# Reading a minibinder interface, mutation by mutation

The starting design is a helical minibinder of 63 residues, modelled against a DUF1232 domain-containing protein from a Marinimicrobia bacterium.

Target sequence: MNIQENIVTLTQEDKVKYQNQIHGFDLSKKTELMKSVPEKLNGLIQKDTLNSIQVQLINDLVQLYKLLEDNPNMDEEIQKKILFALDYFSNVDDEIPDTIPVFGLLDDLAVIKWIVKGLKGTLQKKVLS

Starting binder sequence: MSEIFEEAIAELLKGIKENPENPEEAFNDIIEKVKKEAGDEDWEEVVDQLLFLFDFLMKVFKN

This is the structural model for those sequences.
């Protein structure tokens, strides 16, 4: 019996679209995002119960935030990838108010995990290794 | 192994919220569980990731 693991995945078209948005990301937003993201993460952390999707989001976002905080002079394209993911997350609480909040977070998790996976490969070869 | 890691994160967050006076106790309890349940090879990486998360949480909750 096969085990299927098929929650949410990004298409190649989605990845190309997001890569273009990352490349054009406005680095001047960095200071504002680094102030607001911990507050939004704390709001998520303080919920009475956390499901598996929320736990994974918290972990991935904390890793991205700390990487940016600890490495302020890293390559600008890498910074744009991290900032894109943080910005994507920061919009989630305002846009998904109602009926199926779990599915809204699935889209966020897919984008953020894709960025985390791409950064581990790139950073280990150039910056973090 | 990812189920053990997800459960450890959830238990850490819950333990800190339930006993904010002694968050280190919640952390140490979770580390002991991970060492017993994760087997020998991968628990060190899981512990490093939990420590990373714990450090962030202490900054957020203490300030």
């Amino acid at each position: 019996m096969n085990i299927q693991e098929n929650i949410v995945t990004l298409t190649q078209e989605d990845k190309v679209k997001y890569q273009n948005q990352i490349h054009g990301f406005d680095l001047s937003k960095k200071t504002e995002l680094m102030k607001s993201v911990p507050e939004k993460l704390n709001g998520l952390i303080q919920k009475d119960t956390l499901n598996s999707i929320q736990v994974q989001l918290i972990n991935d976002l904390v890793q991205l935030y700390k990487l940016l905080e600890d490495n302020p002079n890293m390559d600008e394209e890498i910074q744009k990838k991290i900032l894109f993911a943080l910005d994507y997350f920061s919009n989630v609480d305002d846009e998904i108010p109602d009926t199926i909040p779990v599915f809204g977070l699935l889209d966020d998790l897919a984008v953020i995990k894709w960025i985390v996976k791409g950064l581990k490969g790139t950073l280990q070869k150039k910056v973090l290794s | 192994m990812s189920e053990i890691f997800e459960e450890a994160i959830a238990e850490l967050l819950k333990g800190i919220k339930e006993n904010p006076e002694n968050p280190e106790e919640a952390f140490n309890d979770i580390i002991e569980k991970v060492k017993k349940e994760a087997g020998d090879e991968d628990w060190e990486e899981v512990v490093d990731q939990l420590l990373f998360l714990f450090d962030f949480l202490m900054k957020v909750f203490k300030n």

The binder rests its first and third helices on a mostly helical face of the target. From helix 1, Phe5, Ile9 and Leu13 lie along the target's Asn59, Val55 and Leu50, with polar contacts from Glu6 and Lys17. From helix 3, Phe56 sits among the target's Pro38, Leu41, Val62 and Tyr65, while Asp55 and Lys59 form salt bridges with its Lys66 and Glu69.

All structures and effects here come from computation, not from experiment. Each variant is built on, and compared with, the best design so far, called the reference. Mutations are always in the binder.

## 1. Phe5Glu

What happens when an aromatic ring in helix 1 becomes an acid? The predicted effect is positive, and this variant becomes the reference.

Phe5 lies against the target's Asn59, which Glu5 only grazes. Binder Met1 and Leu13 reach the target's Gln56 and Ile58, respectively, while binder Glu6 lets go of Gln56. This polar edge may suit a polar side chain, though the contacts give no clear explanation.

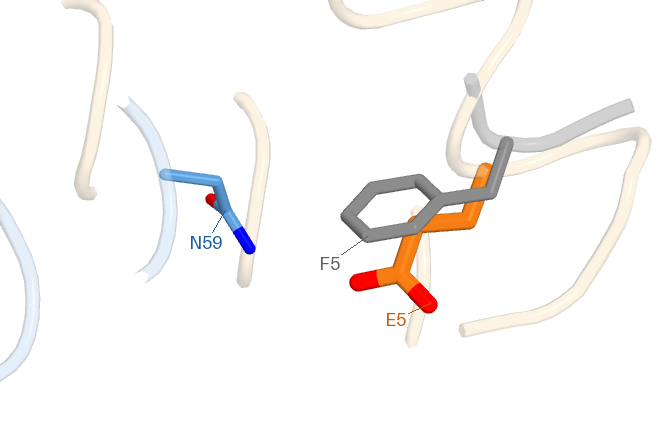
Phe5Glu beside the target's Asn59, with the old side chain gray, the new one orange and target residues blue. These views use one predicted model apiece and draw its polar contacts as dashes; the description keeps to bonds found in a majority of the models.

## 2. Gly15Leu and Phe52Asn

How does the binder take a leucine in helix 1 and an amide in helix 3? It ranks far better, and both mutations enter the reference.

Phe52 packs against the target's Gln63 and Lys66. Asn52 keeps the Lys66 contact and hydrogen-bonds to Gln63, while binder Gln49 gains hydrogen bonds to the target's Asn59 and Gln63. Amides plausibly suit this polar patch. Position 15 has no lasting target contact, but leucine favors a helix more than glycine does, so either mutation could contribute.

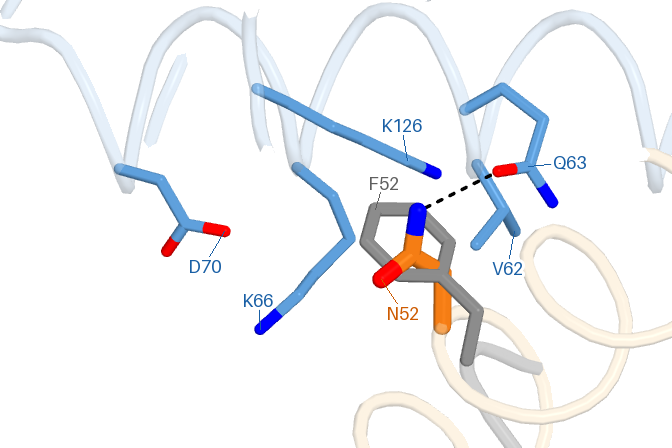
Phe52Asn near the target's Val62, Gln63 and Lys66.

## 3. Asp48Trp and Phe61His

What comes of changing both ends of helix 3? The pair is predicted to be neutral, and the reference stays.

Trp48 reaches the target's Val127, where the binder's aspartate has no steady partner. His61 gives up phenylalanine's contact with the target's Ile45, which binder Leu57 now touches. Gains and losses may cancel, or all may be minor.

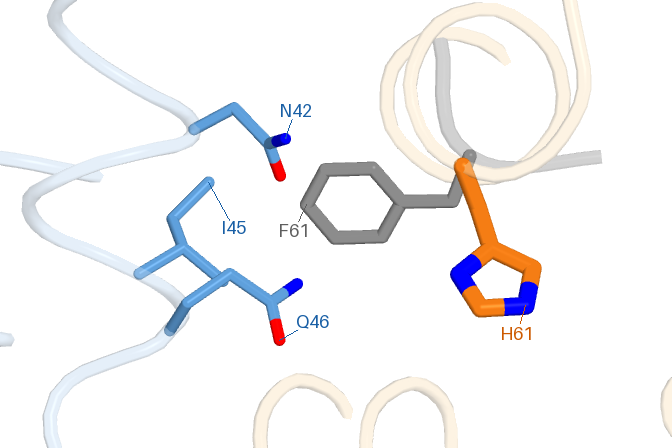
Phe61His near the target's Asn42, Ile45 and Gln46.

## 4. Asn52Ser and Phe61Met

How do serine and methionine fare in helix 3? This variant ranks worse and is set aside.

The shorter Ser52 loses the hydrogen bond to the target's Gln63 and only brushes Lys66. Met61 leaves the target's Ile45. Since the previous variant sheds that Ile45 contact without a net cost, position 52 is the likelier cause, though it is not tested alone.

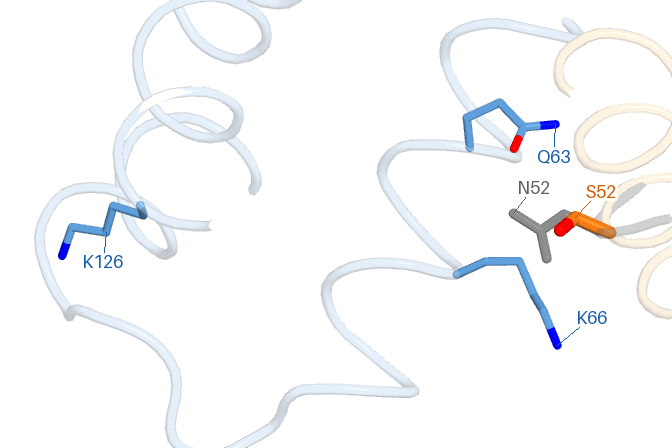
Asn52Ser with the target's Gln63, Lys66 and Lys126.

## 5. Lys17Tyr and Asn52Gly

And if helix 1 gains a ring while helix 3 loses a side chain? The predicted effect is strongly negative, so neither mutation is kept.

Lys17 hydrogen-bonds to the backbone of the target's Ile45 and Lys47, whereas Tyr17 merely rests against Ile45 and Gln46. Gly52 cannot make the side-chain bond to the target's Gln63 and may also loosen the helix. Both binder helices thus lose polar anchors, a plausible reason for the large drop.

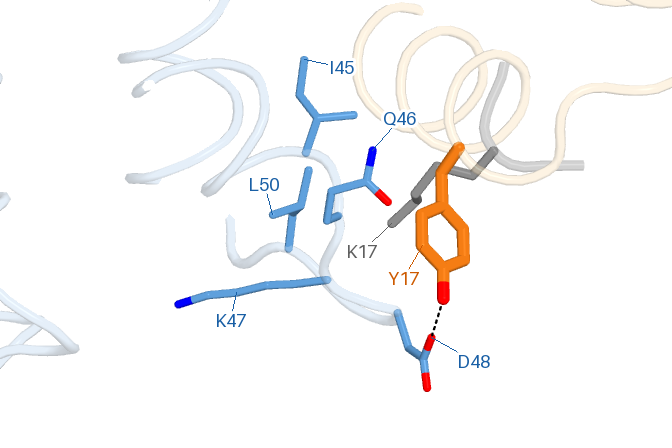
Lys17Tyr among the target's Ile45, Gln46, Lys47, Asp48 and Leu50.

## 6. Lys17Glu and Phe56Leu

What does a charge reversal do alongside a smaller hydrophobic residue? The combination is predicted to be deleterious and is dropped.

Unlike lysine, Glu17 cannot donate side-chain hydrogen bonds to backbone carbonyls, and it hardly meets the target. Leu56 keeps the target's Pro38, Val62 and Tyr65 but no longer reaches Leu41. Either loss could matter, despite added packing from binder Leu53 and Leu57.

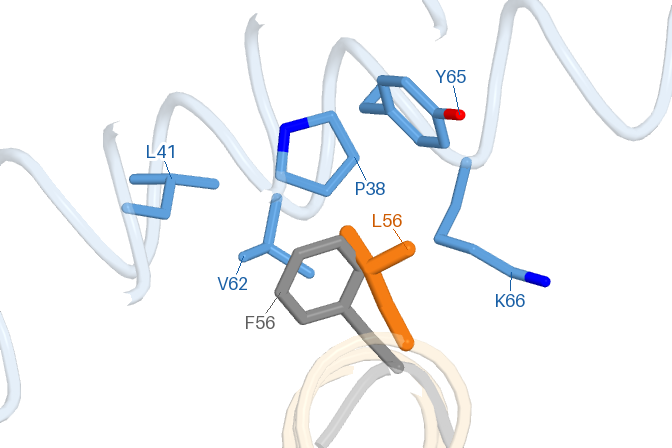
Phe56Leu among the target's Pro38, Leu41, Val62, Tyr65 and Lys66.

## 7. Glu6Thr and Phe61Leu

What follows from shrinking a side chain on each contact helix? The variant ranks about the same, leaving the reference in place.

Thr6 still touches the target's Ser52, but without glutamate's hydrogen bond. Leu61 loses the target's Ile45 and just skims Asn42 and Gln46. Neither lost interaction appears essential.

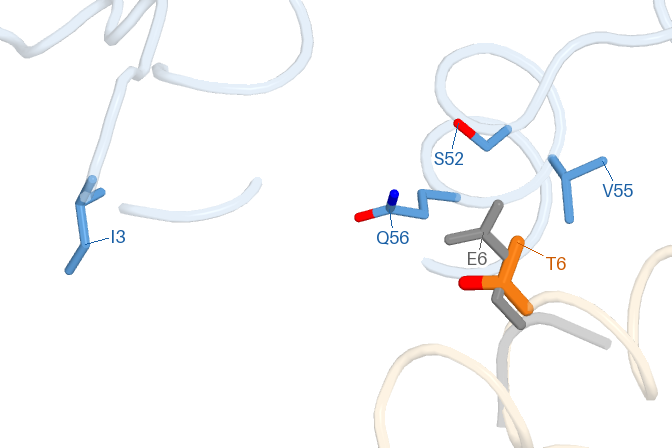
Glu6Thr near the target's Ser52, Val55 and Gln56.

## 8. Gln49Arg

How does arginine compare with glutamine in helix 3? The predicted effect is negligible, and Gln49 stays.

Arg49 loses the hydrogen bond to the target's Asn59 but preserves the packing and backbone hydrogen bond with Gln63. The Asn59 bond therefore seems dispensable.

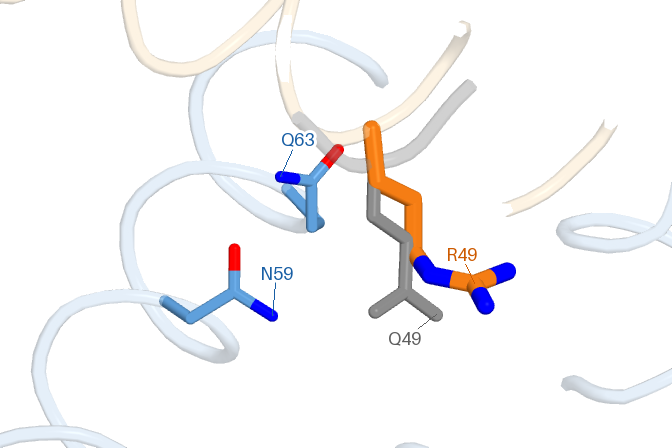
Gln49Arg beside the target's Asn59 and Gln63.

## 9. Ala10Ile

What does extra hydrophobic bulk do in helix 1? It is predicted to be neutral and is not adopted.

Alanine and isoleucine both contact the target's Val55. Binder Met1 regains the target's Gln56, but the larger side chain itself finds no new partner, which may explain the tie.

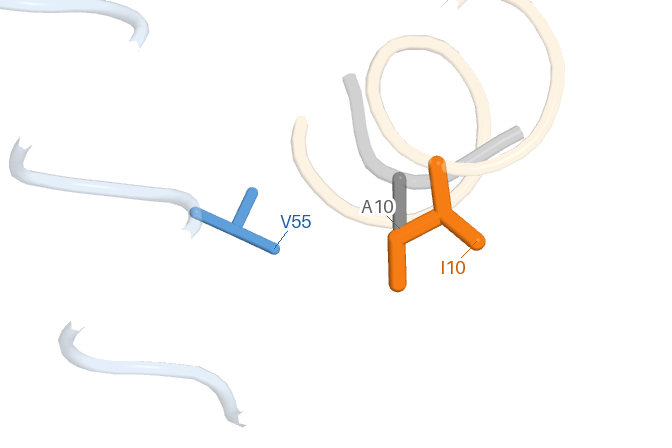
Ala10Ile next to the target's Val55.

## 10. Met1Ser and Ile30Val

What about changing the binder's first residue and a position in helix 2? The pair is predicted to be beneficial and joins the reference.

Neither position holds a steady target contact before or after. Elsewhere, binder Leu57 gains the target's Ile45, and binder Val60 its Pro38. Helix 3 may settle differently, but the effect appears indirect and cannot be assigned to either mutation.

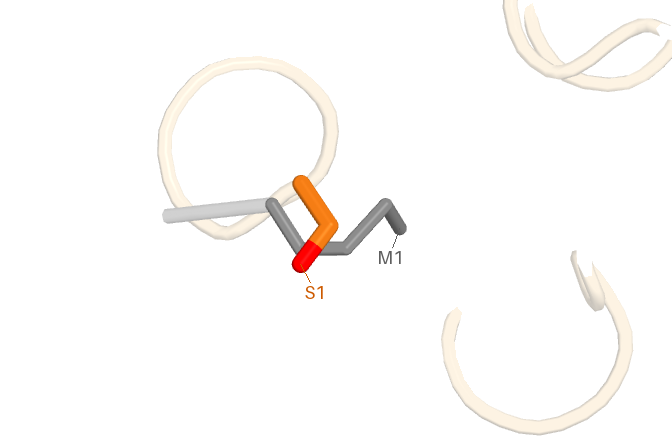
Met1Ser, with no target residue close enough to be drawn.

## 11. Leu13Ile

Does the branching of this helix 1 side chain matter? The ranking is essentially unchanged, so Leu13 remains.

Leucine contacts the target's Ile45 and Ile58, while isoleucine meets Leu50 instead. One hydrophobic fit appears to substitute for another of similar size.

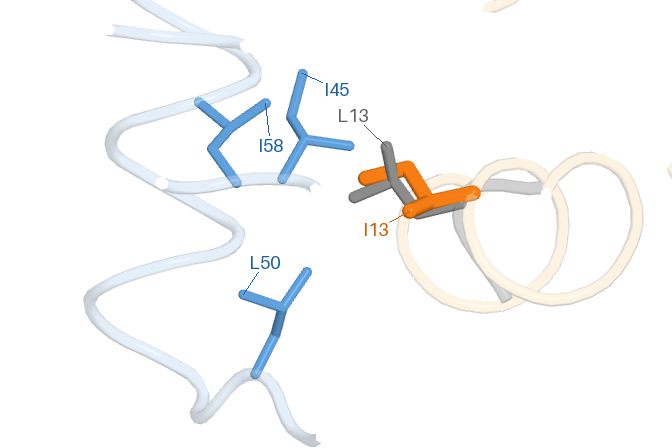
Leu13Ile among the target's Ile45, Leu50 and Ile58.

## 12. Glu6Arg and Lys59Pro

How do arginine in helix 1 and proline in helix 3 work out? The design ranks worse, and the reference stands.

Arg6 trades the hydrogen bond with the target's Ser52 for packing on Gln56. Pro59 removes a close like-charge pairing with the target's Lys66, but also the salt bridge to Glu69. Binder Val60 and Phe61 lose contacts too, consistent with proline disturbing the helix, although Arg6 may share the responsibility.

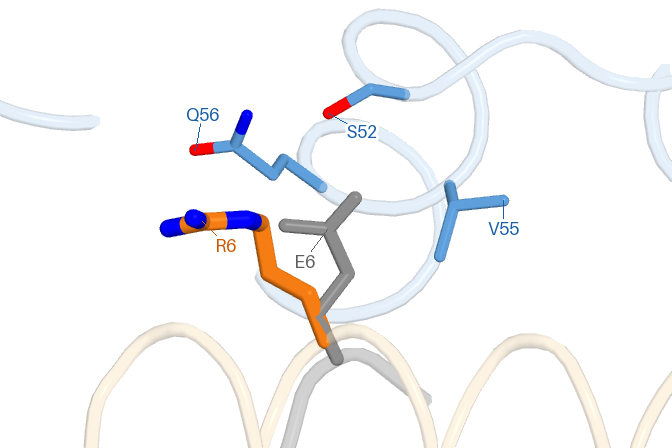
Glu6Arg near the target's Ser52, Val55 and Gln56.

## 13. Leu53Ala

What if this leucine in helix 3 is trimmed to a methyl group? The predicted effect is negative, and the leucine is retained.

Ala53 still touches the target's Val62, but helix 1 contacts rearrange: binder Glu6 loses its bond to the target's Ser52, Ile9 leaves Val55, and Leu13 leaves Ile45. Leucine's bulk probably fills space that supports the wider interface.

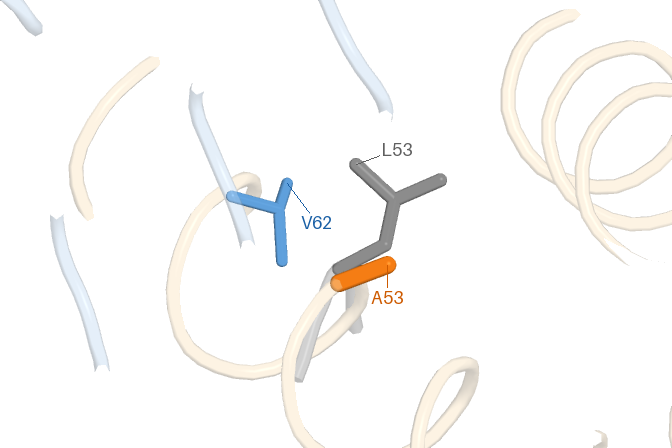
Leu53Ala against the target's Val62.

## 14. Ile9Ala and Phe61Leu

What is the effect of reducing two hydrophobic side chains together? They are predicted to be neutral and are not carried forward.

Ala9 keeps the target's Asn59 but loses Val55. Leu61 again gives up the target's Ile45 and makes only glancing contact with Asn42 and Gln46. Bulk seems less important here than at binder position 53.

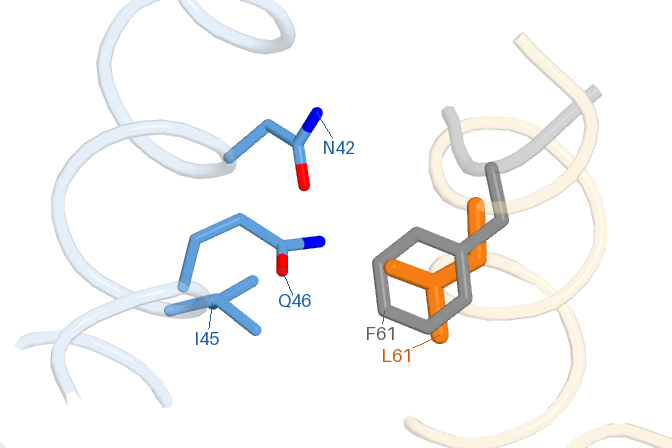
Phe61Leu near the target's Asn42, Ile45 and Gln46.

## 15. Glu6Lys and Leu13Phe

How does helix 1 handle a positive charge and an aromatic ring? This variant ranks far worse and is discarded.

Lys6, like arginine earlier, exchanges the target's Ser52 for Gln56. Phe13 adds the target's Leu50 and Val55 to leucine's partners, yet binder Ala10 and Val60 lose their contacts with Val55 and Pro38. The ring may crowd the interface, the charge may be unsuitable, or both. More contacts at one position need not mean a better fit.

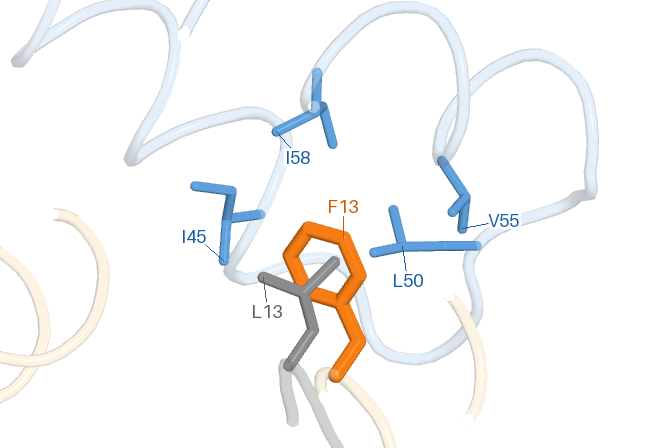
Leu13Phe among the target's Ile45, Leu50, Val55 and Ile58.

## 16. Asp29Leu

What does swapping an acid for leucine do in helix 2? No appreciable change is predicted, and the reference holds.

Neither side chain steadily engages the target, which fits the absence of an effect.

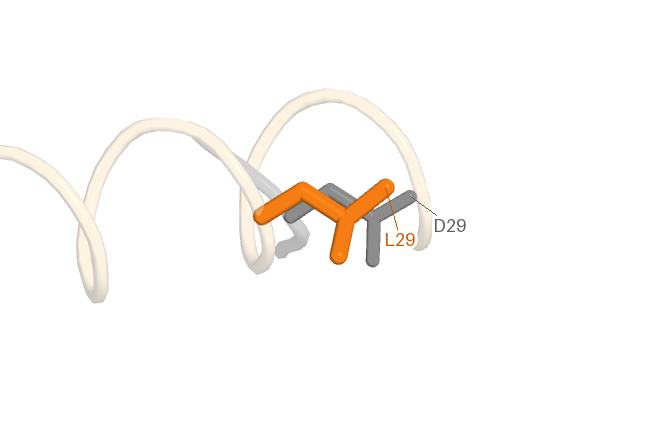
Asp29Leu, with no target residue near enough to be drawn.

## What this target wants from a binder

The best design is variant 10, carrying Met1Ser, Phe5Glu, Gly15Leu, Ile30Val and Phe52Asn. It ranks far better than the start, and its interface is predicted with confidence.

Final binder sequence: SSEIEEEAIAELLKLIKENPENPEEAFNDVIEKVKKEAGDEDWEEVVDQLLNLFDFLMKVFKN

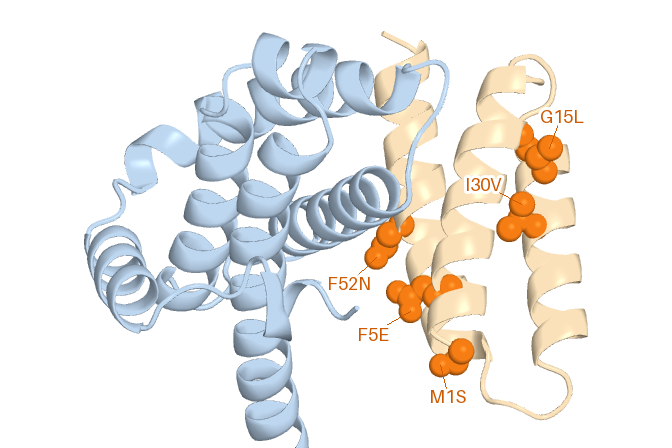
The final complex, with the target pale blue, the binder pale orange and side chains that differ from the start as orange spheres.

The predictions favor a hydrophobic center with polar edges. At the center, they favor leucine at binder position 53 against the target's Val62, and leucine or isoleucine at 13 near its Ile45, Leu50 and Ile58. Phenylalanine at 56 appears to suit the patch formed by the target's Pro38, Leu41, Val62 and Tyr65.

At the edges, they favor glutamate over phenylalanine at binder position 5. Mostly on the evidence of paired mutations, they also favor Asn52 bonding to the target's Gln63, Lys17 bonding to its backbone at Ile45 and Lys47, and Lys59 pairing with its Glu69. Binder positions 9, 10, 49 and 61 look more tolerant.

The predictions argue against alanine at binder position 53. Less certainly, because each comes with a second mutation, they also disfavor serine or glycine at 52, tyrosine or glutamate at 17, leucine at 56, proline at 59, phenylalanine at 13 and a positive charge at 6.